Scientist: The target is a bacterial endonuclease domain-containing protein: MSQENFDNLFYGASSVIRQFAKDIRTRMTPSEKILWSELRNKKLDGLKFRRQHPIEYYIADFYCHEKKLVIEIDGEIHLYQKQYDIGRTAELERFGIQVIRFKNEDVLFRVSSVLSQISDCCSRINIEV

The starting minibinder is: GREEKAYILEKAVIYGFLALLKMAARKNMTEEEAEKELDKIIEQFKKKYPGFKDMFEKMKKKMKKYIKEFIKELQ

The predicted pose of the binder on its target:
Amino acid sequence: MSQENFDNLFYGASSVIRQFAKDIRTRMTPSEKILWSELRNKKLDGLKFRRQHPIEYYIADFYCHEKKLVIEIDGEIHLYQKQYDIGRTAELERFGIQVIRFKNEDVLFRVSSVLSQISDCCSRINIEV
Amino acid sequence: GREEKAYILEKAVIYGFLALLKMAARKNMTEEEAEKELDKIIEQFKKKYPGFKDMFEKMKKKMKKYIKEFIKELQ
Repeated sequence: MSQENFDNLFYGASSVIRQFAKDIRTRMTPSEKILWSELRNKKLDGLKFRRQHPIEYYIADFYCHEKKLVIEIDGEIHLYQKQYDIGRTAELERFGIQVIRFKNEDVLFRVSSVLSQISDCCSRINIEV
Repeated sequence: GREEKAYILEKAVIYGFLALLKMAARKNMTEEEAEKELDKIIEQFKKKYPGFKDMFEKMKKKMKKYIKEFIKELQ
């Protein structure tokens, strides 16, 4: 991967944030485990998803670079998630990234519906639009 | 359970930490300034969730190492 391609994958995220993302990838919530088991190894529509993927100053729960799609699982995260999230979606959208969010319970108990929604979203994303 | 709550709290601390790194970059904070802000964040978690204070202290120690390298990289 060229240096320019590598920088586009991480949207200028510093080497420190990229290393931090690697270090936190060793743990998953139960919902993250369930969804990752369905996304890894290109299982969903042949698309490559990445876990805990750095984008500038943010770390996305799941990211597909081909579709520029971030998937977030909403957990019970308190005051600091609110500050972290201020303007986050707008900044990700400035990079051309679409963000979709699922409730923790939907992933735990209705993962097939979650996967269908992800697949539908990906089918609507194309480079000409 | 306790393990699930620990994961949720760990993720919340991580999000607060990333917000701190973003602020540090945009305001050209020094290492000392960034560490003071991290201390404030961690103390808030320790006060609200005292049953997890050892976890928060371990996270703080590791995060200070990242702050040092992050500030160095900005220069």

All structures and outcomes here are computed predictions, not measurements, and real binding may differ.

What does Ile8Glu do in the binder's first helix?

Colleague: It is expected to enhance affinity, and becomes the current lead. Isoleucine rests against target Glu76, whereas glutamate hydrogen-bonds to that residue's backbone and touches neighbouring Gly75 and Ile77. A polar group may suit this loop's exposed backbone.

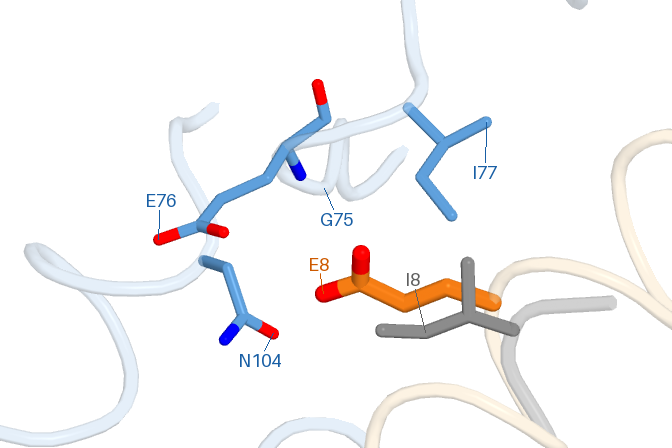
Ile8Glu beside target Gly75, Glu76 and Ile77, with the old side chain gray, the new one orange and target residues blue. Dashes in these pictures mark polar contacts in a single prediction; the text goes by what most predictions agree on, which may be fewer bonds.

Scientist: What about Glu8Leu, with Tyr66Ile in helix 3?

Colleague: That variant is far inferior by the score. Leucine cannot hydrogen-bond to the target's Glu76 backbone, and isoleucine keeps target Phe20 but loses Val16 and the bond to Asp23. Either edit could be responsible.

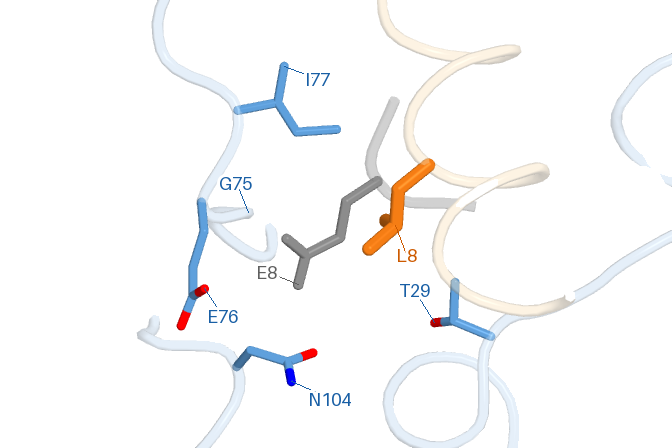
Glu8Leu near target Gly75, Glu76 and Ile77.

Scientist: And Tyr7Val with Lys22Ala, both in helix 1?

Colleague: They are expected to reduce affinity sharply. Tyrosine lies along target Arg27, Met28 and Thr29, while valine reaches only Thr29. Alanine gives up lysine's hydrogen bond to target Tyr58 and its salt bridge with Glu91.

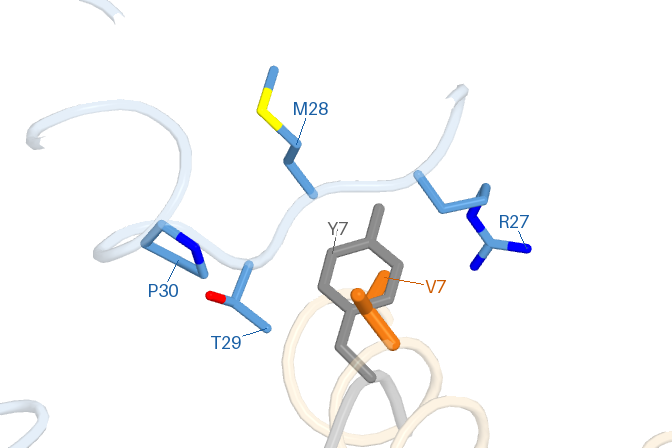
Tyr7Val beside target Arg27, Met28 and Thr29.

Scientist: How do Leu9Ile, Phe17Tyr and Glu73Arg fare?

Colleague: By the score, they are much inferior to the current lead. In helix 3, arginine loses glutamate's hydrogen bonds to target Ser14 and Ser15. In helix 1, isoleucine only grazes target Ile77, which leucine sits against, while tyrosine preserves the contact with target Phe20.

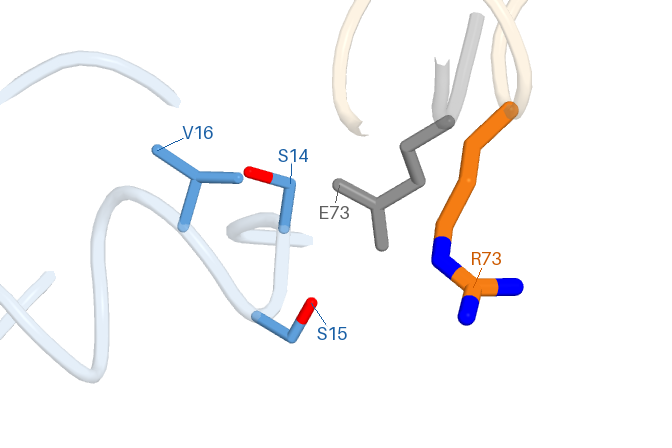
Glu73Arg near target Ser14, Ser15 and Val16.

Scientist: What follows from Glu4Arg, Glu8Asp and Lys22Asn?

Colleague: Reduced affinity is expected. The shorter aspartate scarcely reaches the target's Gly75 to Ile77 loop, and asparagine keeps the bond to target Tyr58 but has no charge to pair with Glu91. Binder position 4 stays peripheral.

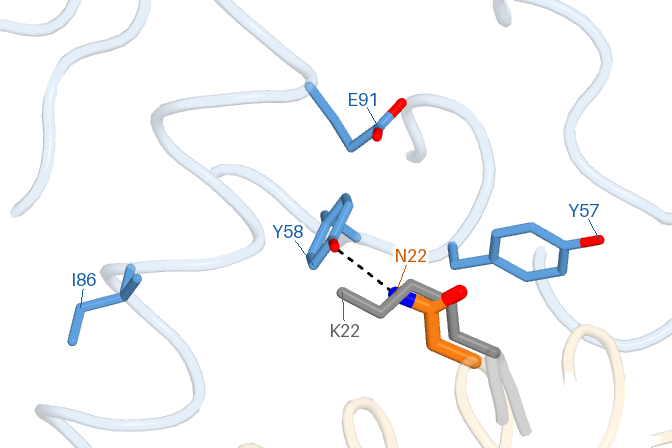
Lys22Asn with target Tyr57, Tyr58 and Glu91.

Scientist: Suppose we combine Glu10Gln, Phe45Met and Glu73Ser.

Colleague: The score is comparable, so the current lead stays. Glutamine replaces a salt bridge to target Arg27 with a hydrogen bond, and binder position 45, in helix 2, moves from target Tyr84 to Leu79 and Tyr80. Serine lets go of target Ser14 and Ser15, so those bonds seem dispensable or compensated here.

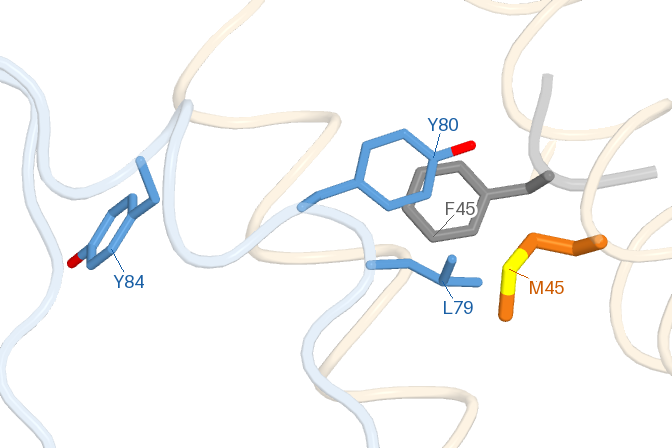
Phe45Met among target Leu79, Tyr80 and Tyr84.

Scientist: What if Glu8Leu comes with Glu73Met?

Colleague: That pair is expected to reduce affinity greatly. Both hydrophobic side chains forfeit hydrogen bonds, leucine to the target's Glu76 backbone and methionine to its Ser14 and Ser15, although methionine still touches Ser14.

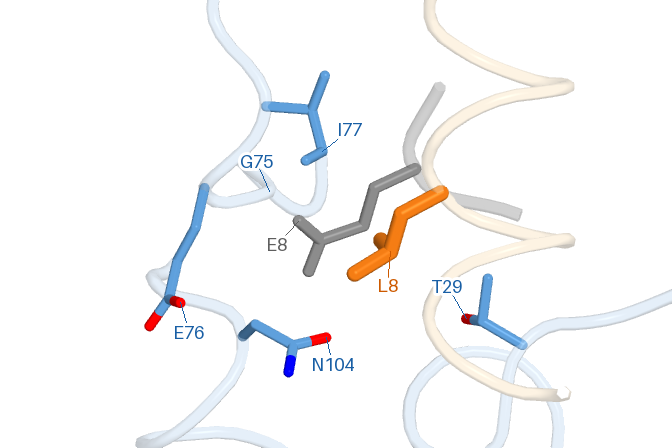
Glu8Leu with target Thr29, Glu76 and Ile77.

Scientist: And Leu18Gln with Glu73His?

Colleague: About level by the score, and not carried forward. In helix 1, glutamine loses leucine's contact with target Phe20 but hydrogen-bonds to Arg88 and the Ile59 backbone. Histidine trades the bonds to the target's serines for contact with Val16. Gains and losses may cancel.

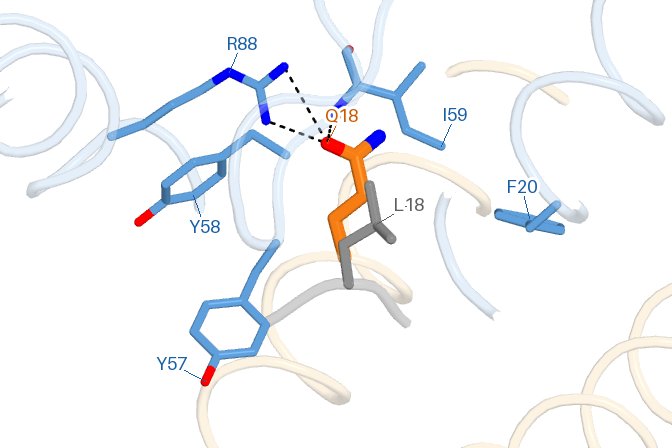
Leu18Gln among target Phe20, Tyr58, Ile59 and Arg88.

Scientist: What do Glu10Lys, Ala25Leu and Glu73Lys do?

Colleague: They make a variant far inferior by the score. The lysines lose the salt bridge to target Arg27 and the bonds to Ser14 and Ser15, and the binder shifts position. Leucine, like alanine, rests on target Tyr57.

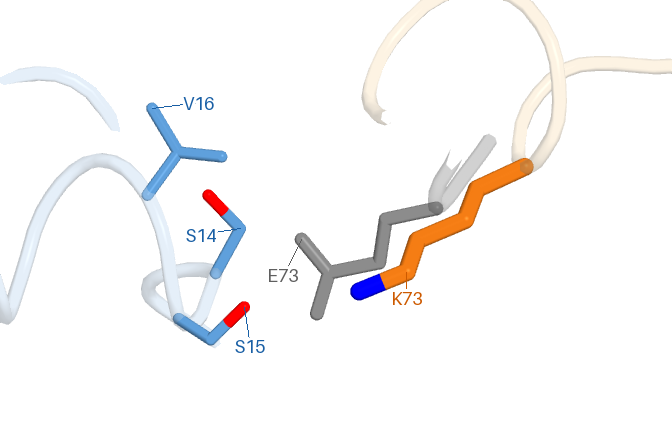
Glu73Lys near target Ser14, Ser15 and Val16.

Scientist: How about Tyr7Leu with Leu18Met?

Colleague: This variant is superior by the score and becomes the current lead. Methionine keeps target Phe20, Tyr58 and Ile59 and adds Ile17 and Tyr84, so its long, flexible chain may fill this hydrophobic patch better. Binder Leu7 retains target Arg27 and Thr29, and neither edit can be credited alone. Binder Glu8 also switches its hydrogen bond from target Glu76 to Asn104.

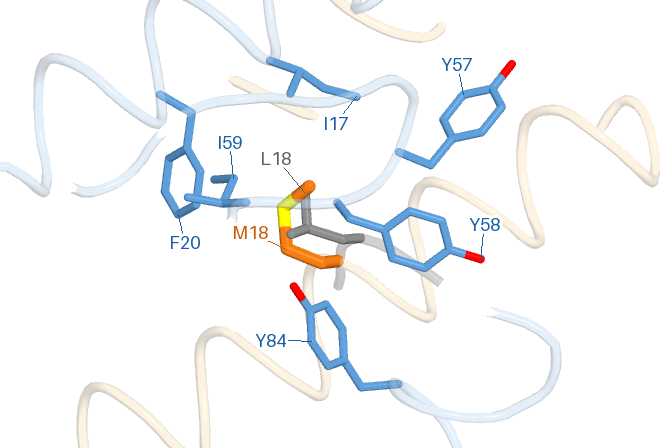
Leu18Met among target Ile17, Phe20, Tyr58, Ile59 and Tyr84.

Scientist: From there, what about Ile14Val and Phe17Ser in helix 1?

Colleague: Greatly reduced affinity is expected. Valine keeps target Phe20 but no longer reaches Ile24, and serine loses the aromatic contact with Phe20. Together they probably leave this hydrophobic helix face poorly covered.

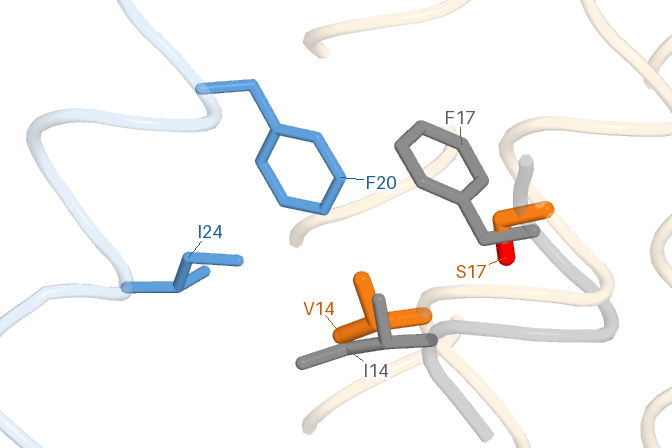
Ile14Val and Phe17Ser beside target Phe20 and Ile24.

Scientist: And Glu10Arg, Ile14Asn and Tyr15Arg?

Colleague: They are expected to enhance affinity, and all three enter the current lead. Where tyrosine lies against target Gln81 and Tyr84, binder Arg15 adds salt bridges to target Asp61, Glu72 and Asp74, plus hydrogen bonds to Gln81 and the Ile73 backbone. Matching that acidic cluster plausibly outweighs two apparent costs: asparagine loses target Ile24, and binder Arg10 turns a salt bridge with target Arg27 into a meeting of like charges.

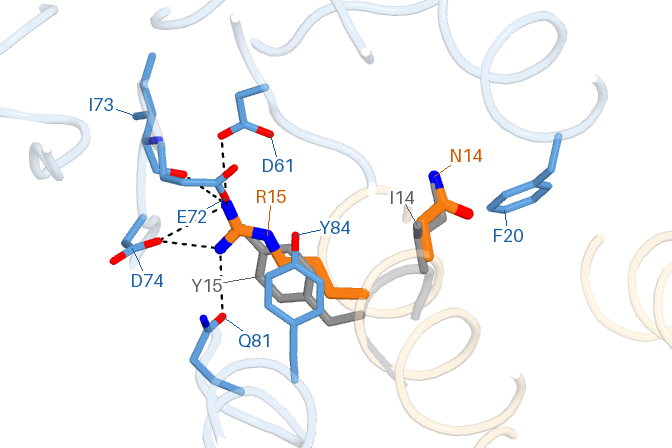
Tyr15Arg and Ile14Asn with target Phe20, Asp61, Glu72 and Asp74.

Scientist: What happens with Ala19Asn and Lys22Val?

Colleague: The variant is inferior by the score. Valine still touches target Tyr57 and Tyr58, but cannot make lysine's polar links to Tyr58, Glu91 and the Ile86 backbone. Binder position 19 moves from target Gln83 to Tyr84.

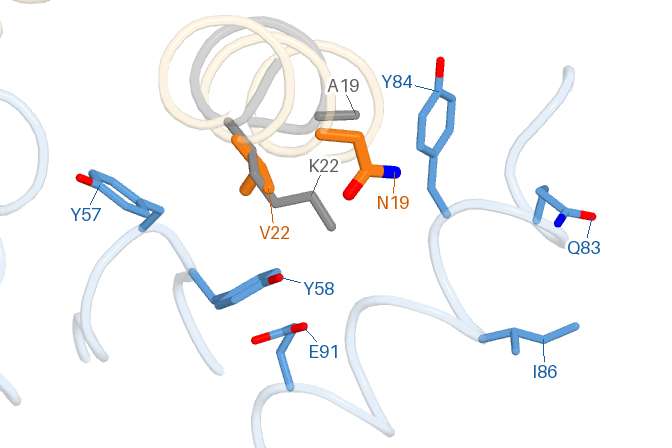
Lys22Val and Ala19Asn near target Tyr58, Gln83, Tyr84 and Glu91.

Scientist: How do Leu7Lys, Arg10Tyr and Phe70Trp compare?

Colleague: Far inferior by the score. The binder cannot be placed reliably, so no new contacts explain it. In the current lead, Leu7 and Arg10 meet target Arg27, while Phe70 in helix 3 nestles among target Ser14, Val16, Ile17 and Tyr57.

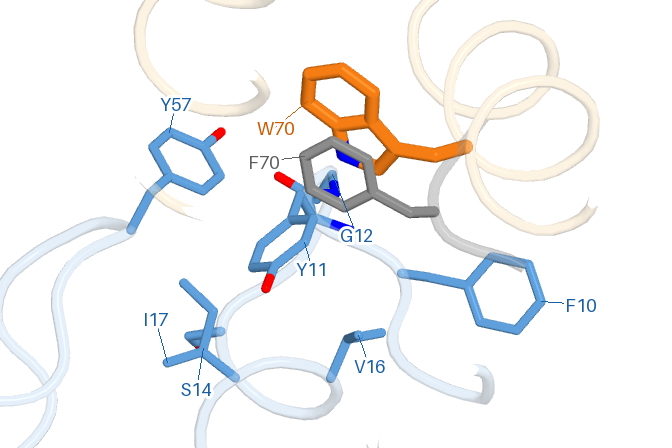
Phe70Trp with target Ser14, Val16, Ile17 and Tyr57.

Scientist: What about Lys11Glu in helix 1 and Lys40Asp in helix 2?

Colleague: They are expected to reduce affinity substantially. Binder Lys11 forms salt bridges with target Glu32 and Asp61, and glutamate puts a negative charge beside both. Repulsion is the likely cause, since binder Lys40 only brushes target Tyr80.

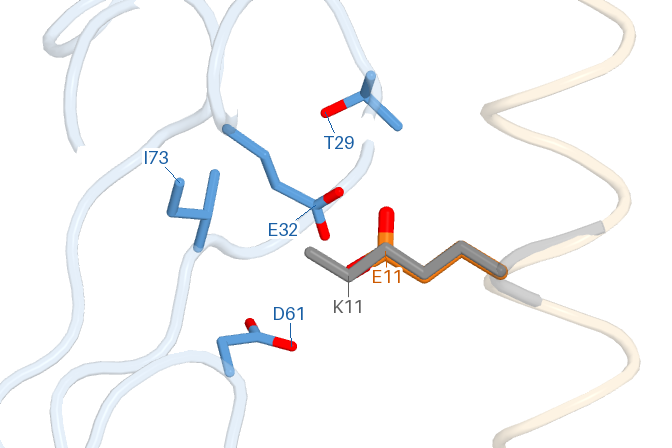
Lys11Glu beside target Glu32, Asp61 and Ile73.

Scientist: And Leu7Phe, Asn14Thr and Leu21Ser?

Colleague: By the score, that combination is inferior. Phenylalanine and threonine keep their predecessors' partners, and serine loses only a faint touch on target Ile17, so the edited sites explain little. Elsewhere, binder Arg15 loses target Asp74 and the Ile73 backbone, which may matter.

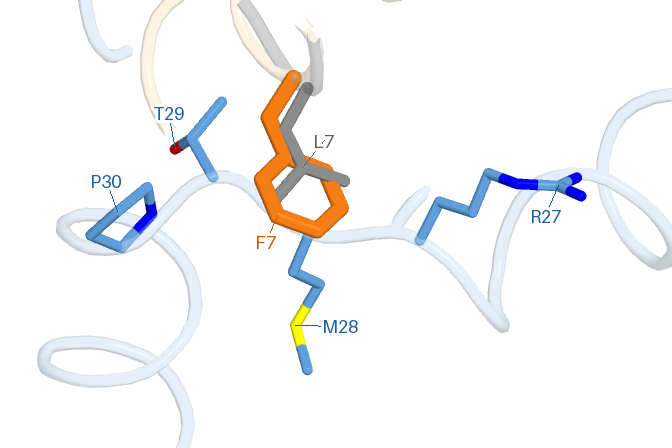
Leu7Phe along target Arg27, Met28 and Thr29.

Scientist: What does Leu7Phe do alongside Lys22Glu and Phe70Tyr?

Colleague: That variant is expected to reduce affinity. Glutamate loses lysine's salt bridge to target Glu91 and its bonds to Tyr58 and Ile86, while tyrosine loses contact with target Tyr57. Phenylalanine again keeps leucine's partners.

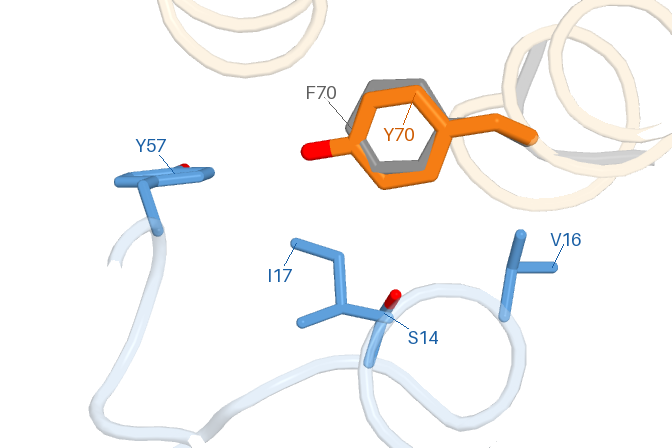
Phe70Tyr near target Ser14, Val16, Ile17 and Tyr57.

Scientist: Which design is best overall?

Colleague: The current lead, carrying Tyr7Leu, Ile8Glu, Glu10Arg, Ile14Asn, Tyr15Arg and Leu18Met. It is far superior to the start by the score, with a confidently predicted interface: GREEKALELRKAVNRGFMALLKMAARKNMTEEEAEKELDKIIEQFKKKYPGFKDMFEKMKKKMKKYIKEFIKELQ

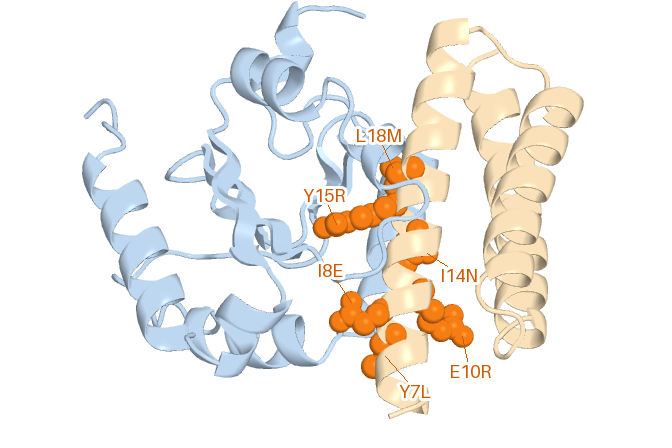
The final complex, with the target pale blue, the binder pale orange and side chains that differ from the start as orange spheres.

Scientist: So what does this target want from a binder?

Colleague: The predictions favor positive charges along helix 1 facing the target's acids: Lys11 for target Glu32 and Asp61, Arg15 for target Asp61, Glu72 and Asp74, and Lys22 and Arg26 for target Glu91. They also favor glutamate over isoleucine at binder position 8, the only edit assessed alone.

Hydrophobic cover comes from binder Phe17, Met18, Tyr66 and Phe70, around target Val16, Ile17, Phe20 and Tyr57, with binder Leu7 on the target's Arg27 to Thr29 loop. Binder Glu73 bonds to target Ser14 and Ser15, though variants with serine or histidine there hold level.

The predictions disfavor an acid at binder position 11, replacing Lys22, leucine or aspartate at 8, a positive charge at 73, and shrinking 14 and 17 together. Each of those warnings comes from combined edits, so individual blame remains an inference.